Scientist: What is the target?

Colleague: An Hcy-binding domain-containing protein from Alphaproteobacteria, or possibly one domain of it. Its site combines helices and loops, with exposed hydrophobic side chains among many acidic ones.

Scientist: Here is the target sequence: MTRLEQLTTSARPYLTDGGLETTMVFHESLELPEFAAFTLLDSEEGRDALTRYYETYLKLAREARTGFVLDLPTWRANSEWGRVMGLGEKDIRRINRDAVAFCTRIRDEWETAELPIVINGVVGPSGDGYVVGDALSPEKSESRHRVQAEAYAEGGVDIVTAVTMTHSGEAIGIARAAIKARLPFSIGFTVETDGKLPSGETIGEAIRATEDATDGAAVSFMINCAHPTHFMDELAGEWTGRIGAIRANASRKSHEELDAAEELDDGDPEEFGQLYSAFAPKLPNLRVIGGCCGTDHRHVGCASAHFHGTVAA

And the starting design, a 66-residue minibinder: QELTKKEKKLLKYLKKMFKKSKENPSPGFSKKFAQNQADYFLFYAKRNGGNKELLKRIKKIYKEYM

Predicted starting complex, target first:
Amino acid sequence: MTRLEQLTTSARPYLTDGGLETTMVFHESLELPEFAAFTLLDSEEGRDALTRYYETYLKLAREARTGFVLDLPTWRANSEWGRVMGLGEKDIRRINRDAVAFCTRIRDEWETAELPIVINGVVGPSGDGYVVGDALSPEKSESRHRVQAEAYAEGGVDIVTAVTMTHSGEAIGIARAAIKARLPFSIGFTVETDGKLPSGETIGEAIRATEDATDGAAVSFMINCAHPTHFMDELAGEWTGRIGAIRANASRKSHEELDAAEELDDGDPEEFGQLYSAFAPKLPNLRVIGGCCGTDHRHVGCASAHFHGTVAA
Amino acid sequence: QELTKKEKKLLKYLKKMFKKSKENPSPGFSKKFAQNQADYFLFYAKRNGGNKELLKRIKKIYKEYM
């Protein structure tokens, strides 16, 4: 049984990490040029910070007696962000292969029969995950992400995941790049406070569009970088069986609401965890839980405690 | 309350990010992106015992550069 097959058939969902970039900036006081976590691989300090970050979550997975999906720090390691940072195609290929090697060494140190570790090649949006902006055609998106997908195949990732997709067109392009690289893939969509993608698509519409364009080749879909309360009521219909991962944001409030608030009344790790237990009756094939923006190990720990408490050990 | 060296470094980084989003906005550094990052840092500061001066300075940066 491959590591990916073990994940997709596990009755006990695996854990993944939380908000990597915000954790590095806030907790480690590191600067991320272009908000690009892959730059941390260039220094001993950055590599040590990444190692500590991943080890914190690996300890959670071990304590929860489940597996772990190890996301590469490559959210912005594509050709467009490379161009902005003065990096060529050879650099982008090397950076992504080095990221695979770095995370594979962490797997080699930590993996056991009771802590299986899936290496996940992360692909972020061409934009920032909040604004559709210059929405890419599938063809343009495929071209932009090709080198990253090829590097993941060369490095030996278990799966590629597009994260924080704001529209189905870019998701389709990334899917095509993964298919051409002969890699399994998953697609993560973000939603606004109304439960729809920034494009205006519903989650179900975006899944259908991607499935139709790729002959159903995706391993699963994910909802990420949105608070559970923004999409919980949308989790109805046959398409929910296609959701294999949730990586929610910590805060439910809009910017305006947060700016007006004098006291923190949102993002409590325990409340976050309680919301995760509500996914069990709605998402029958949920296999991965973690956090996204604004979360840390406390949120993921509470999500684990509550969600794993709803399923048989 | 005085800001720690770590908190001063965080504020400097946040100022750089907001300045970039205002002066050279793009799909990768939209106003909404900057707003959400400010919200995350404000949230982190409140949740992790950030002092009132840090919270005040984060809010001031947001208003000054948005």
């Amino acid at each position: 049984m491959t590591r990916l097959e073990q994940l997709t058939t596990s009755a006990r969902p695996y854990l993944t990490d939380g908000g990597l970039e915000t954790t590095m900036v806030f907790h480690e006081s590191l600067e991320l040029p272009e908000f690009a976590a892959f730059t941390l691989l260039d220094s001993e300090e950055g590599r040590d910070a990444l190692t500590r970050y991943y080890e914190t979550y690996l300890k959670l997975a071990r304590e929860a007696r489940t597996g772990f999906v190890l996301d590469l720090p490559t959210w912005r390691a594509n050709s467009e962000w490379g161009r902005v940072m003065g990096l060529g195609e050879k650099d982008i290929r090397r950076i992504n292969r080095d990221a695979v090697a770095f995370c594979t060494r962490i797997r080699d140190e930590w993996e056991t029969a009771e802590l299986p570790i899936v290496i996940n090649g992360v692909v972020g949006p061409s934009g920032d995950g909040y604004v559709v902006g210059d929405a890419l055609s599938p063809e343009k998106s495929e071209s932009r992400h090709r080198v990253q997908a090829e590097a993941y195949a060369e490095g030996g990732v278990d799966i590629v995941t597009a994260v924080t997709m704001t529209h189905s067109g870019e998701a389709i392009g990334i899917a095509r790049a993964a298919i051409k690289a002969r890699l399994p893939f998953s697609i993560g969509f973000t939603v606004e406070t109304d439960g729809k993608l920034p494009s205006g698509e519903t989650i179900g519409e975006a899944i259908r569009a991607t499935e139709d364009a790729t002959d159903g080749a995706a391993v699963s879909f994910m909802i990420n970088c949105a608070h559970p309360t923004h999409f919980m009521d949308e989790l109805a219909g046959e398409w929910t069986g296609r959701i294999g991962a949730i990586r929610a944001n910590a805060s439910r409030k809009s910017h305006e609401e947060l700016d007006a608030a004098e006291e923190l009344d949102d993002g409590d790790p325990e409340e976050f965890g309680q919301l995760y237990s509500a996914f069990a009756p709605k998402l029958p094939n949920l296999r991965v839980i973690g956090g996204c923006c604004g979360t840390d190990h406390r949120h993921v720990g509470c999500a684990s405690a509550h969600f794993h408490g709803t399923v048989a050990a | 309350q005085e800001l720690t060296k770590k908190e001063k470094k965080l504020l400097k980084y946040l100022k750089k990010m907001f300045k970039k989003s205002k002066e050279n906005p793009s799909p990768g550094f939209s106003k909404k992106f900057a707003q959400n990052q400010a919200d995350y840092f404000l949230f982190y500061a409140k949740r992790n015992g950030g002092n009132k001066e840090l919270l005040k300075r984060i809010k001031k940066i947001y208003k000054e550069y948005m």

How do they meet?

Colleague: The binder's first helix lies against target V25 and F26, the following loop meets target W81 and D128, and the second helix runs from target Y130 toward L264. All the structures and binding effects we discuss are computed predictions, not measurements.

Scientist: What does the binder mutation Q37M do, in the second helix?

Colleague: It is computed to be neutral. Methionine rests against target F35 just as glutamine does, and small gains and losses elsewhere seem to cancel. The starting design remains the current lead.

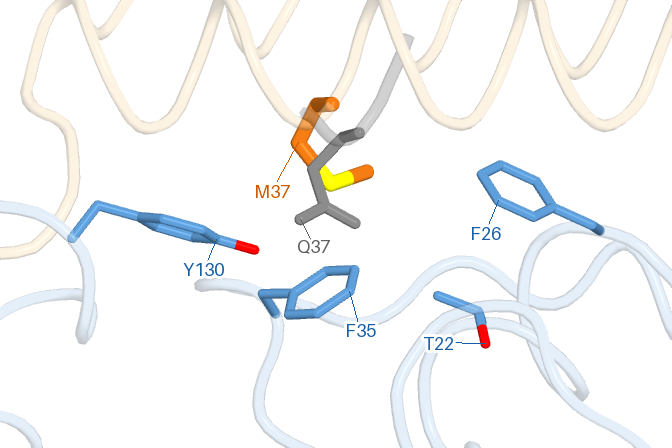
Q37M near target T22, F26, F35 and Y130, with the old side chain gray, the new one orange and target residues blue. These views use one predicted model apiece and draw its polar contacts as dashes; a bond that most other predictions lack is treated as absent in the text.

Scientist: And Q37R?

Colleague: That is computed to be unfavorable. The design has no reliable pose, so I can only infer that a long, charged side chain is poorly suited to the spot beside target F35.

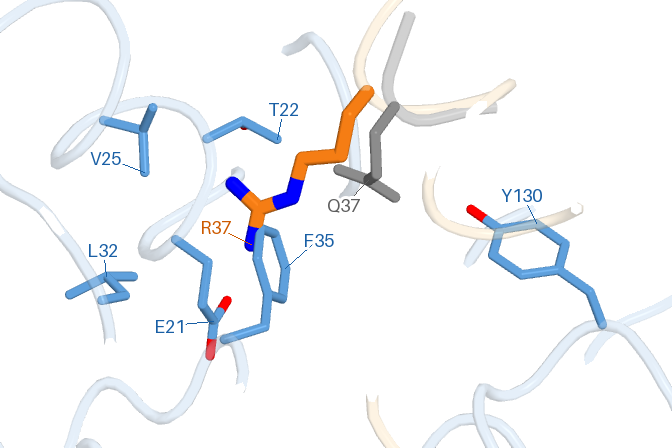
Q37R laid onto the earlier design's pose, near target T22, V25, L32 and F35.

Scientist: How about Y40W, one turn along?

Colleague: It too is computed to be unfavorable. The tyrosine lies against target C293 and G294 and hydrogen-bonds to Y130 and N249. With tryptophan the binder's placement is uncertain; the larger ring may simply not fit.

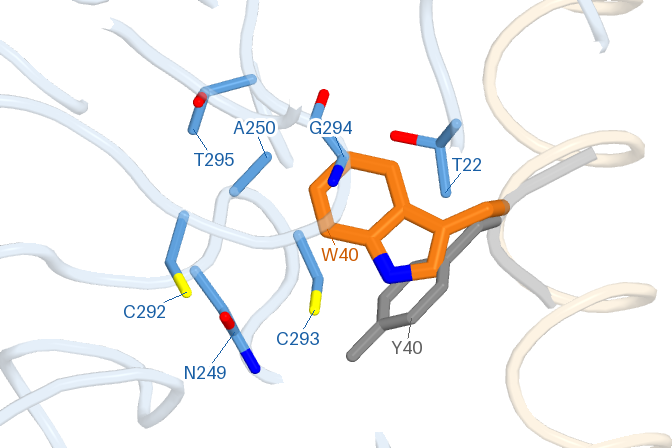
Y40W laid onto the earlier design's pose, near target T22, N249, C293 and G294.

Scientist: What about N48V, in the loop after that helix?

Colleague: The mutation is computed to be unfavorable, again without a dependable pose. Asparagine hydrogen-bonds to target R298, which valine's side chain cannot do. Valine may also suit the turn less well.

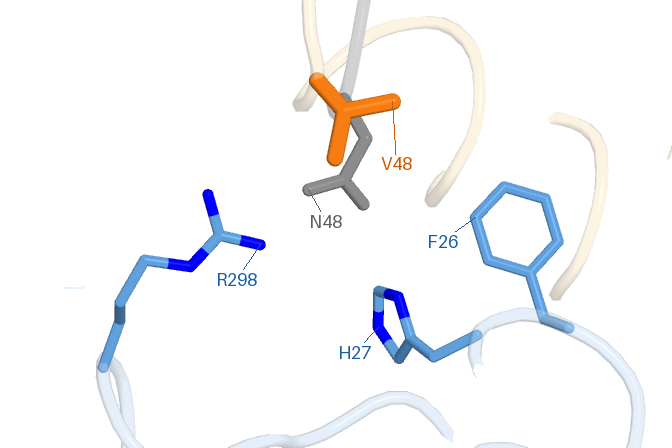
N48V laid onto the earlier design's pose, near target F26, H27 and R298.

Scientist: And L10P, in the first helix?

Colleague: L10P is computed to be favorable and becomes the current lead. Leucine touches target V25 and F26, proline only F26, and the binder shifts. Binder K6 gains a backbone hydrogen bond to target S29, and binder P27 settles against target P125 and Y130, while backbone bonds to target D128 and a salt bridge to E31 disappear. Proline usually strains a helix, so the benefit may lie in the repositioning rather than its own contacts.

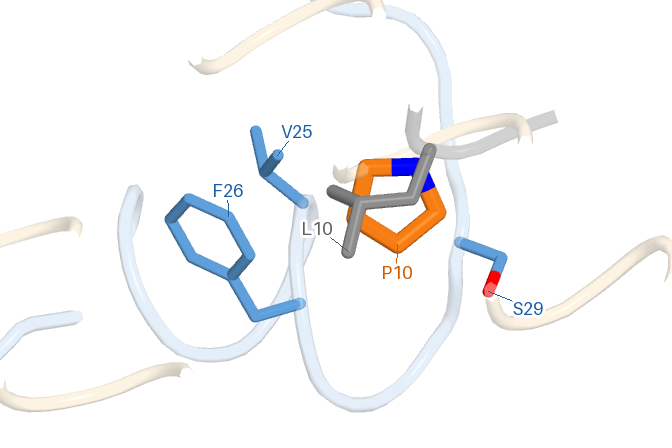
L10P beside target V25, F26 and S29.

Scientist: What happens with F29L, in the binder's first loop?

Colleague: It is computed to be unfavorable. Phenylalanine nestles among target E34, F35, R76 and W81, whereas leucine only grazes D128. The pose shifts and restores hydrogen bonds to target D128, but these apparently cannot replace a broad ring among aromatic neighbors.

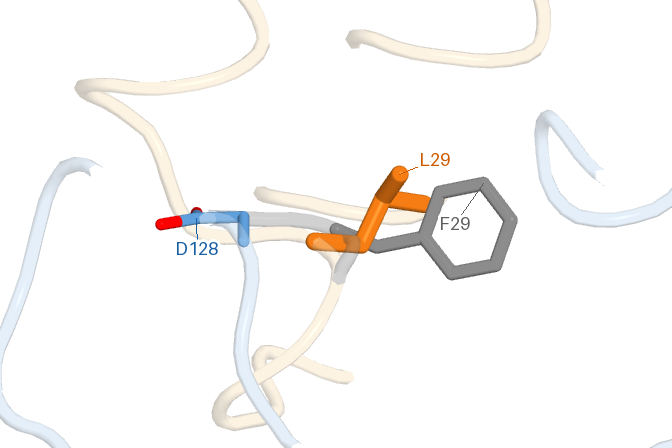
F29L near target D128, with the old binder laid onto the new pose.

Scientist: Suppose Q37M is made again, now alongside P10?

Colleague: This time it is computed to be favorable, and the current lead takes it on. Here glutamine hydrogen-bonds to target T22 and touches F26; methionine gives up the bond but contacts T22, F26 and F35, a mostly nonpolar setting that suits it. The binder moves again, and its P27 and S30 regain hydrogen bonds to target D128. A mutation's value can depend on the rest of the design.

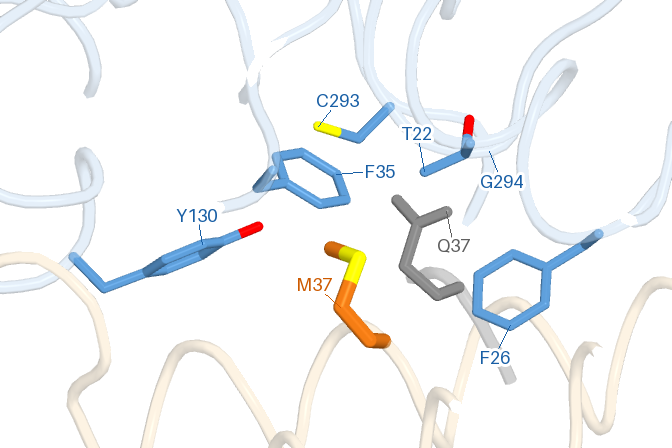
Q37M among target T22, F26, F35 and Y130.

Scientist: What does Y44E do, late in the second helix?

Colleague: It is computed to be strongly unfavorable. Glutamate still touches target F26 and H27, and even hydrogen-bonds to H27, so the contacts alone don't explain so large a drop. Probably a charge is a poor substitute for a ring covering F26, especially on an acidic target.

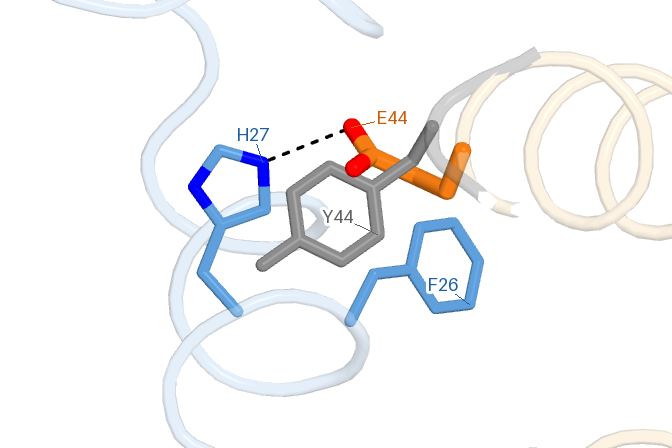
Y44E beside target F26 and H27.

Scientist: And D39I, in the middle of that helix?

Colleague: That design is computed to be favorable and is now the current lead. Aspartate sits against target H255 and L258, isoleucine against S254 and L258. Binder Y44 also gains hydrogen bonds to target T22 and T23. Removing a negative charge from beside a leucine, in an acidic stretch of the target, plausibly helps.

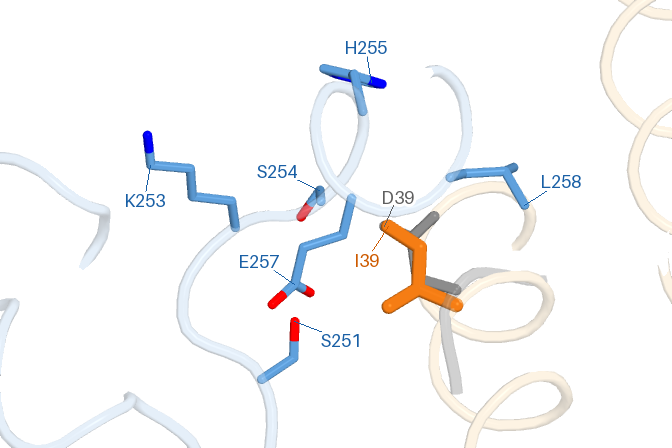
D39I near target S254, H255 and L258.

Scientist: Next, K46R?

Colleague: It is computed to be neutral, so lysine stays. Lysine lies along target L264 and D265, while arginine turns to E262 and hydrogen-bonds to its backbone. That looks like an even trade along the same loop.

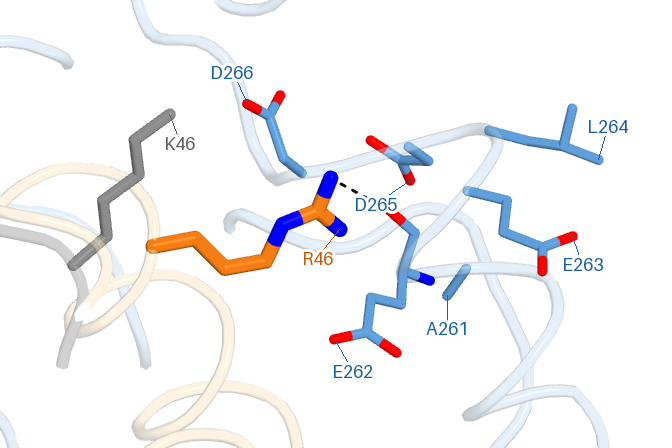
K46R near target E262, L264 and D265.

Scientist: What about its neighbor, with A45P?

Colleague: A45P is computed to be unfavorable. Both residues touch target L264, but binder Y44 loses contact with target G294, and binder N48 loses a hydrogen bond to the backbone of target F26. Proline may distort the end of this helix.

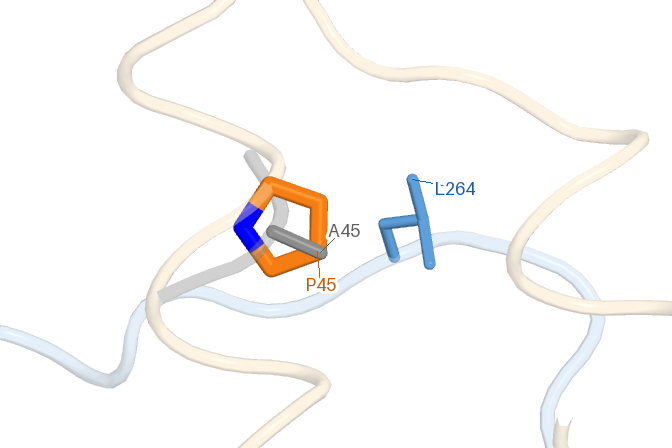
A45P beside target L264.

Scientist: Back in the first helix, how does Y13F fare?

Colleague: The effect is computed to be negligible, and tyrosine stays. It contacts target V25, E31, L32 and F35, with hydrogen bonds to the backbone of the last two. Phenylalanine loses those bonds but covers V25, F26 and F35, which suggests the hydroxyl is dispensable.

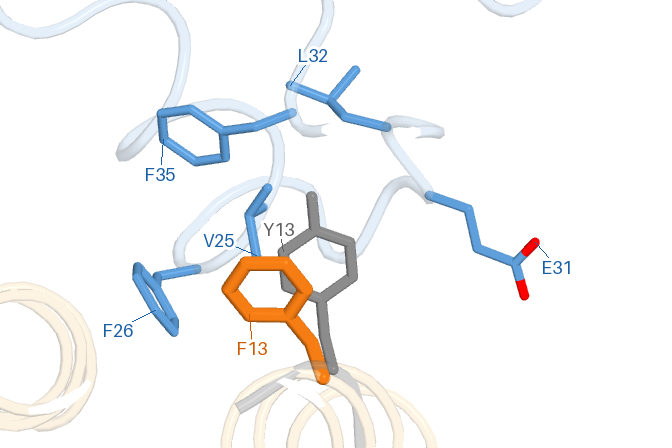
Y13F among target V25, F26, E31, L32 and F35.

Scientist: And I39Q?

Colleague: Also computed to be neutral, leaving isoleucine in place. Glutamine keeps the contact with target L258 and adds hydrogen bonds to S251 and the backbone of K253 and S254. Since both do about equally well, the earlier gain may owe more to losing aspartate's charge than to adding hydrophobicity.

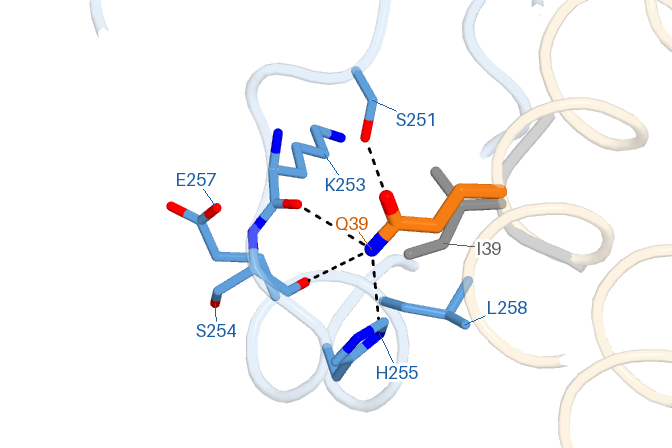
I39Q near target S251, K253, S254 and L258.

Scientist: What about K52R, in the third helix?

Colleague: It is computed to make little difference and isn't kept. Lysine just brushes target E262 and E263, while arginine forms a salt bridge with E262. Such a pair at the rim probably adds little because water competes for both charges.

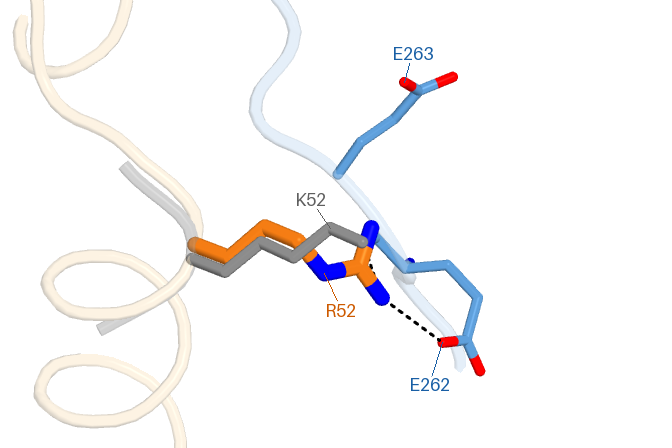
K52R near target E262 and E263.

Scientist: How does Y40I compare?

Colleague: It is computed to be favorable and joins the current lead. Isoleucine keeps tyrosine's contacts with target T22, C293 and G294 but gives up the hydrogen bonds to Y130 and N249. Binder I39 also reaches target H255, while binder M37 lets go of target T22 and F26. Taken with the tryptophan result, this suggests a tight space that prefers a compact side chain.

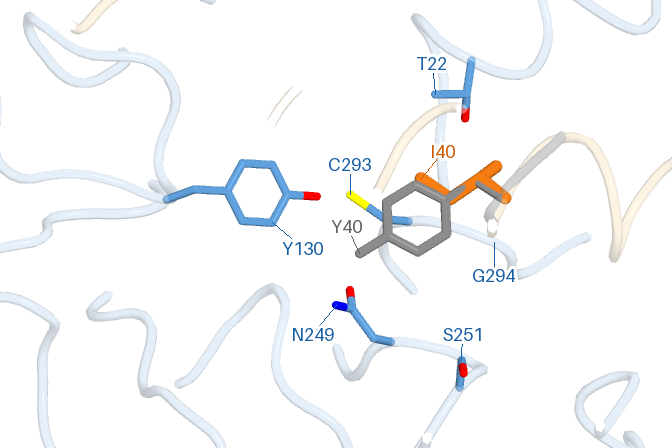
Y40I near target T22, Y130, N249, C293 and G294.

Scientist: And Y13K?

Colleague: That is computed to be highly unfavorable. Lysine hydrogen-bonds to the backbone of target S29 and L30, but abandons tyrosine's packing against V25, E31, L32 and F35. Binder K16 also loses its salt bridge to target E31. As phenylalanine is tolerated, covering this hydrophobic patch seems to be what matters.

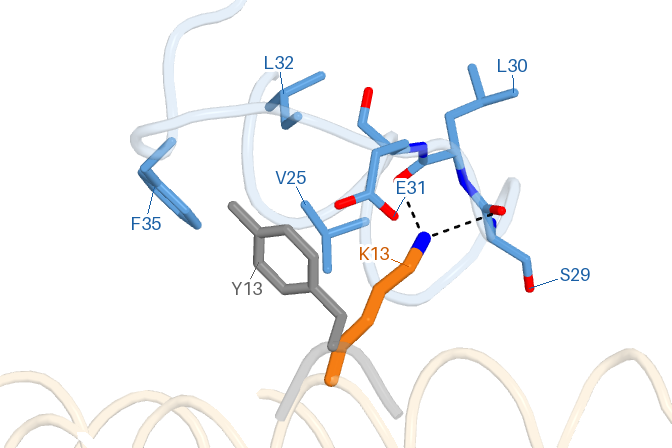
Y13K near target V25, S29, L30, E31, L32 and F35.

Scientist: So which design is best overall?

Colleague: The one carrying L10P, Q37M, D39I and Y40I. It is computed to be far more favorable than the start, with a confidently predicted interface.

Its sequence is: QELTKKEKKPLKYLKKMFKKSKENPSPGFSKKFAQNMAIIFLFYAKRNGGNKELLKRIKKIYKEYM

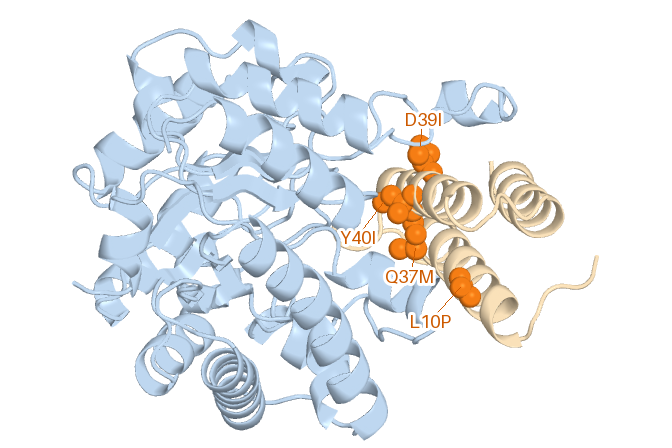
The final complex, with the target pale blue, the binder pale orange and the side chains that differ from the start as orange spheres.

Scientist: What does this target want from a binder?

Colleague: The predictions favor aromatic rings at binder positions 13, 29 and 44, facing target V25 and F35, W81, and F26 respectively. They favor a compact hydrophobic residue at 40 against target C293 and G294, an uncharged one at 39 beside target L258, and asparagine over valine at 48. Proline at 10 helps, and with it, methionine at 37 against target F35.

They disfavor lysine at 13, arginine at 37, glutamate at 44, leucine at 29, tryptophan at 40 and proline at 45. Swapping lysine for arginine at the rim changes little, and extra hydrogen bonds are not predicted to make up for a lost aromatic ring.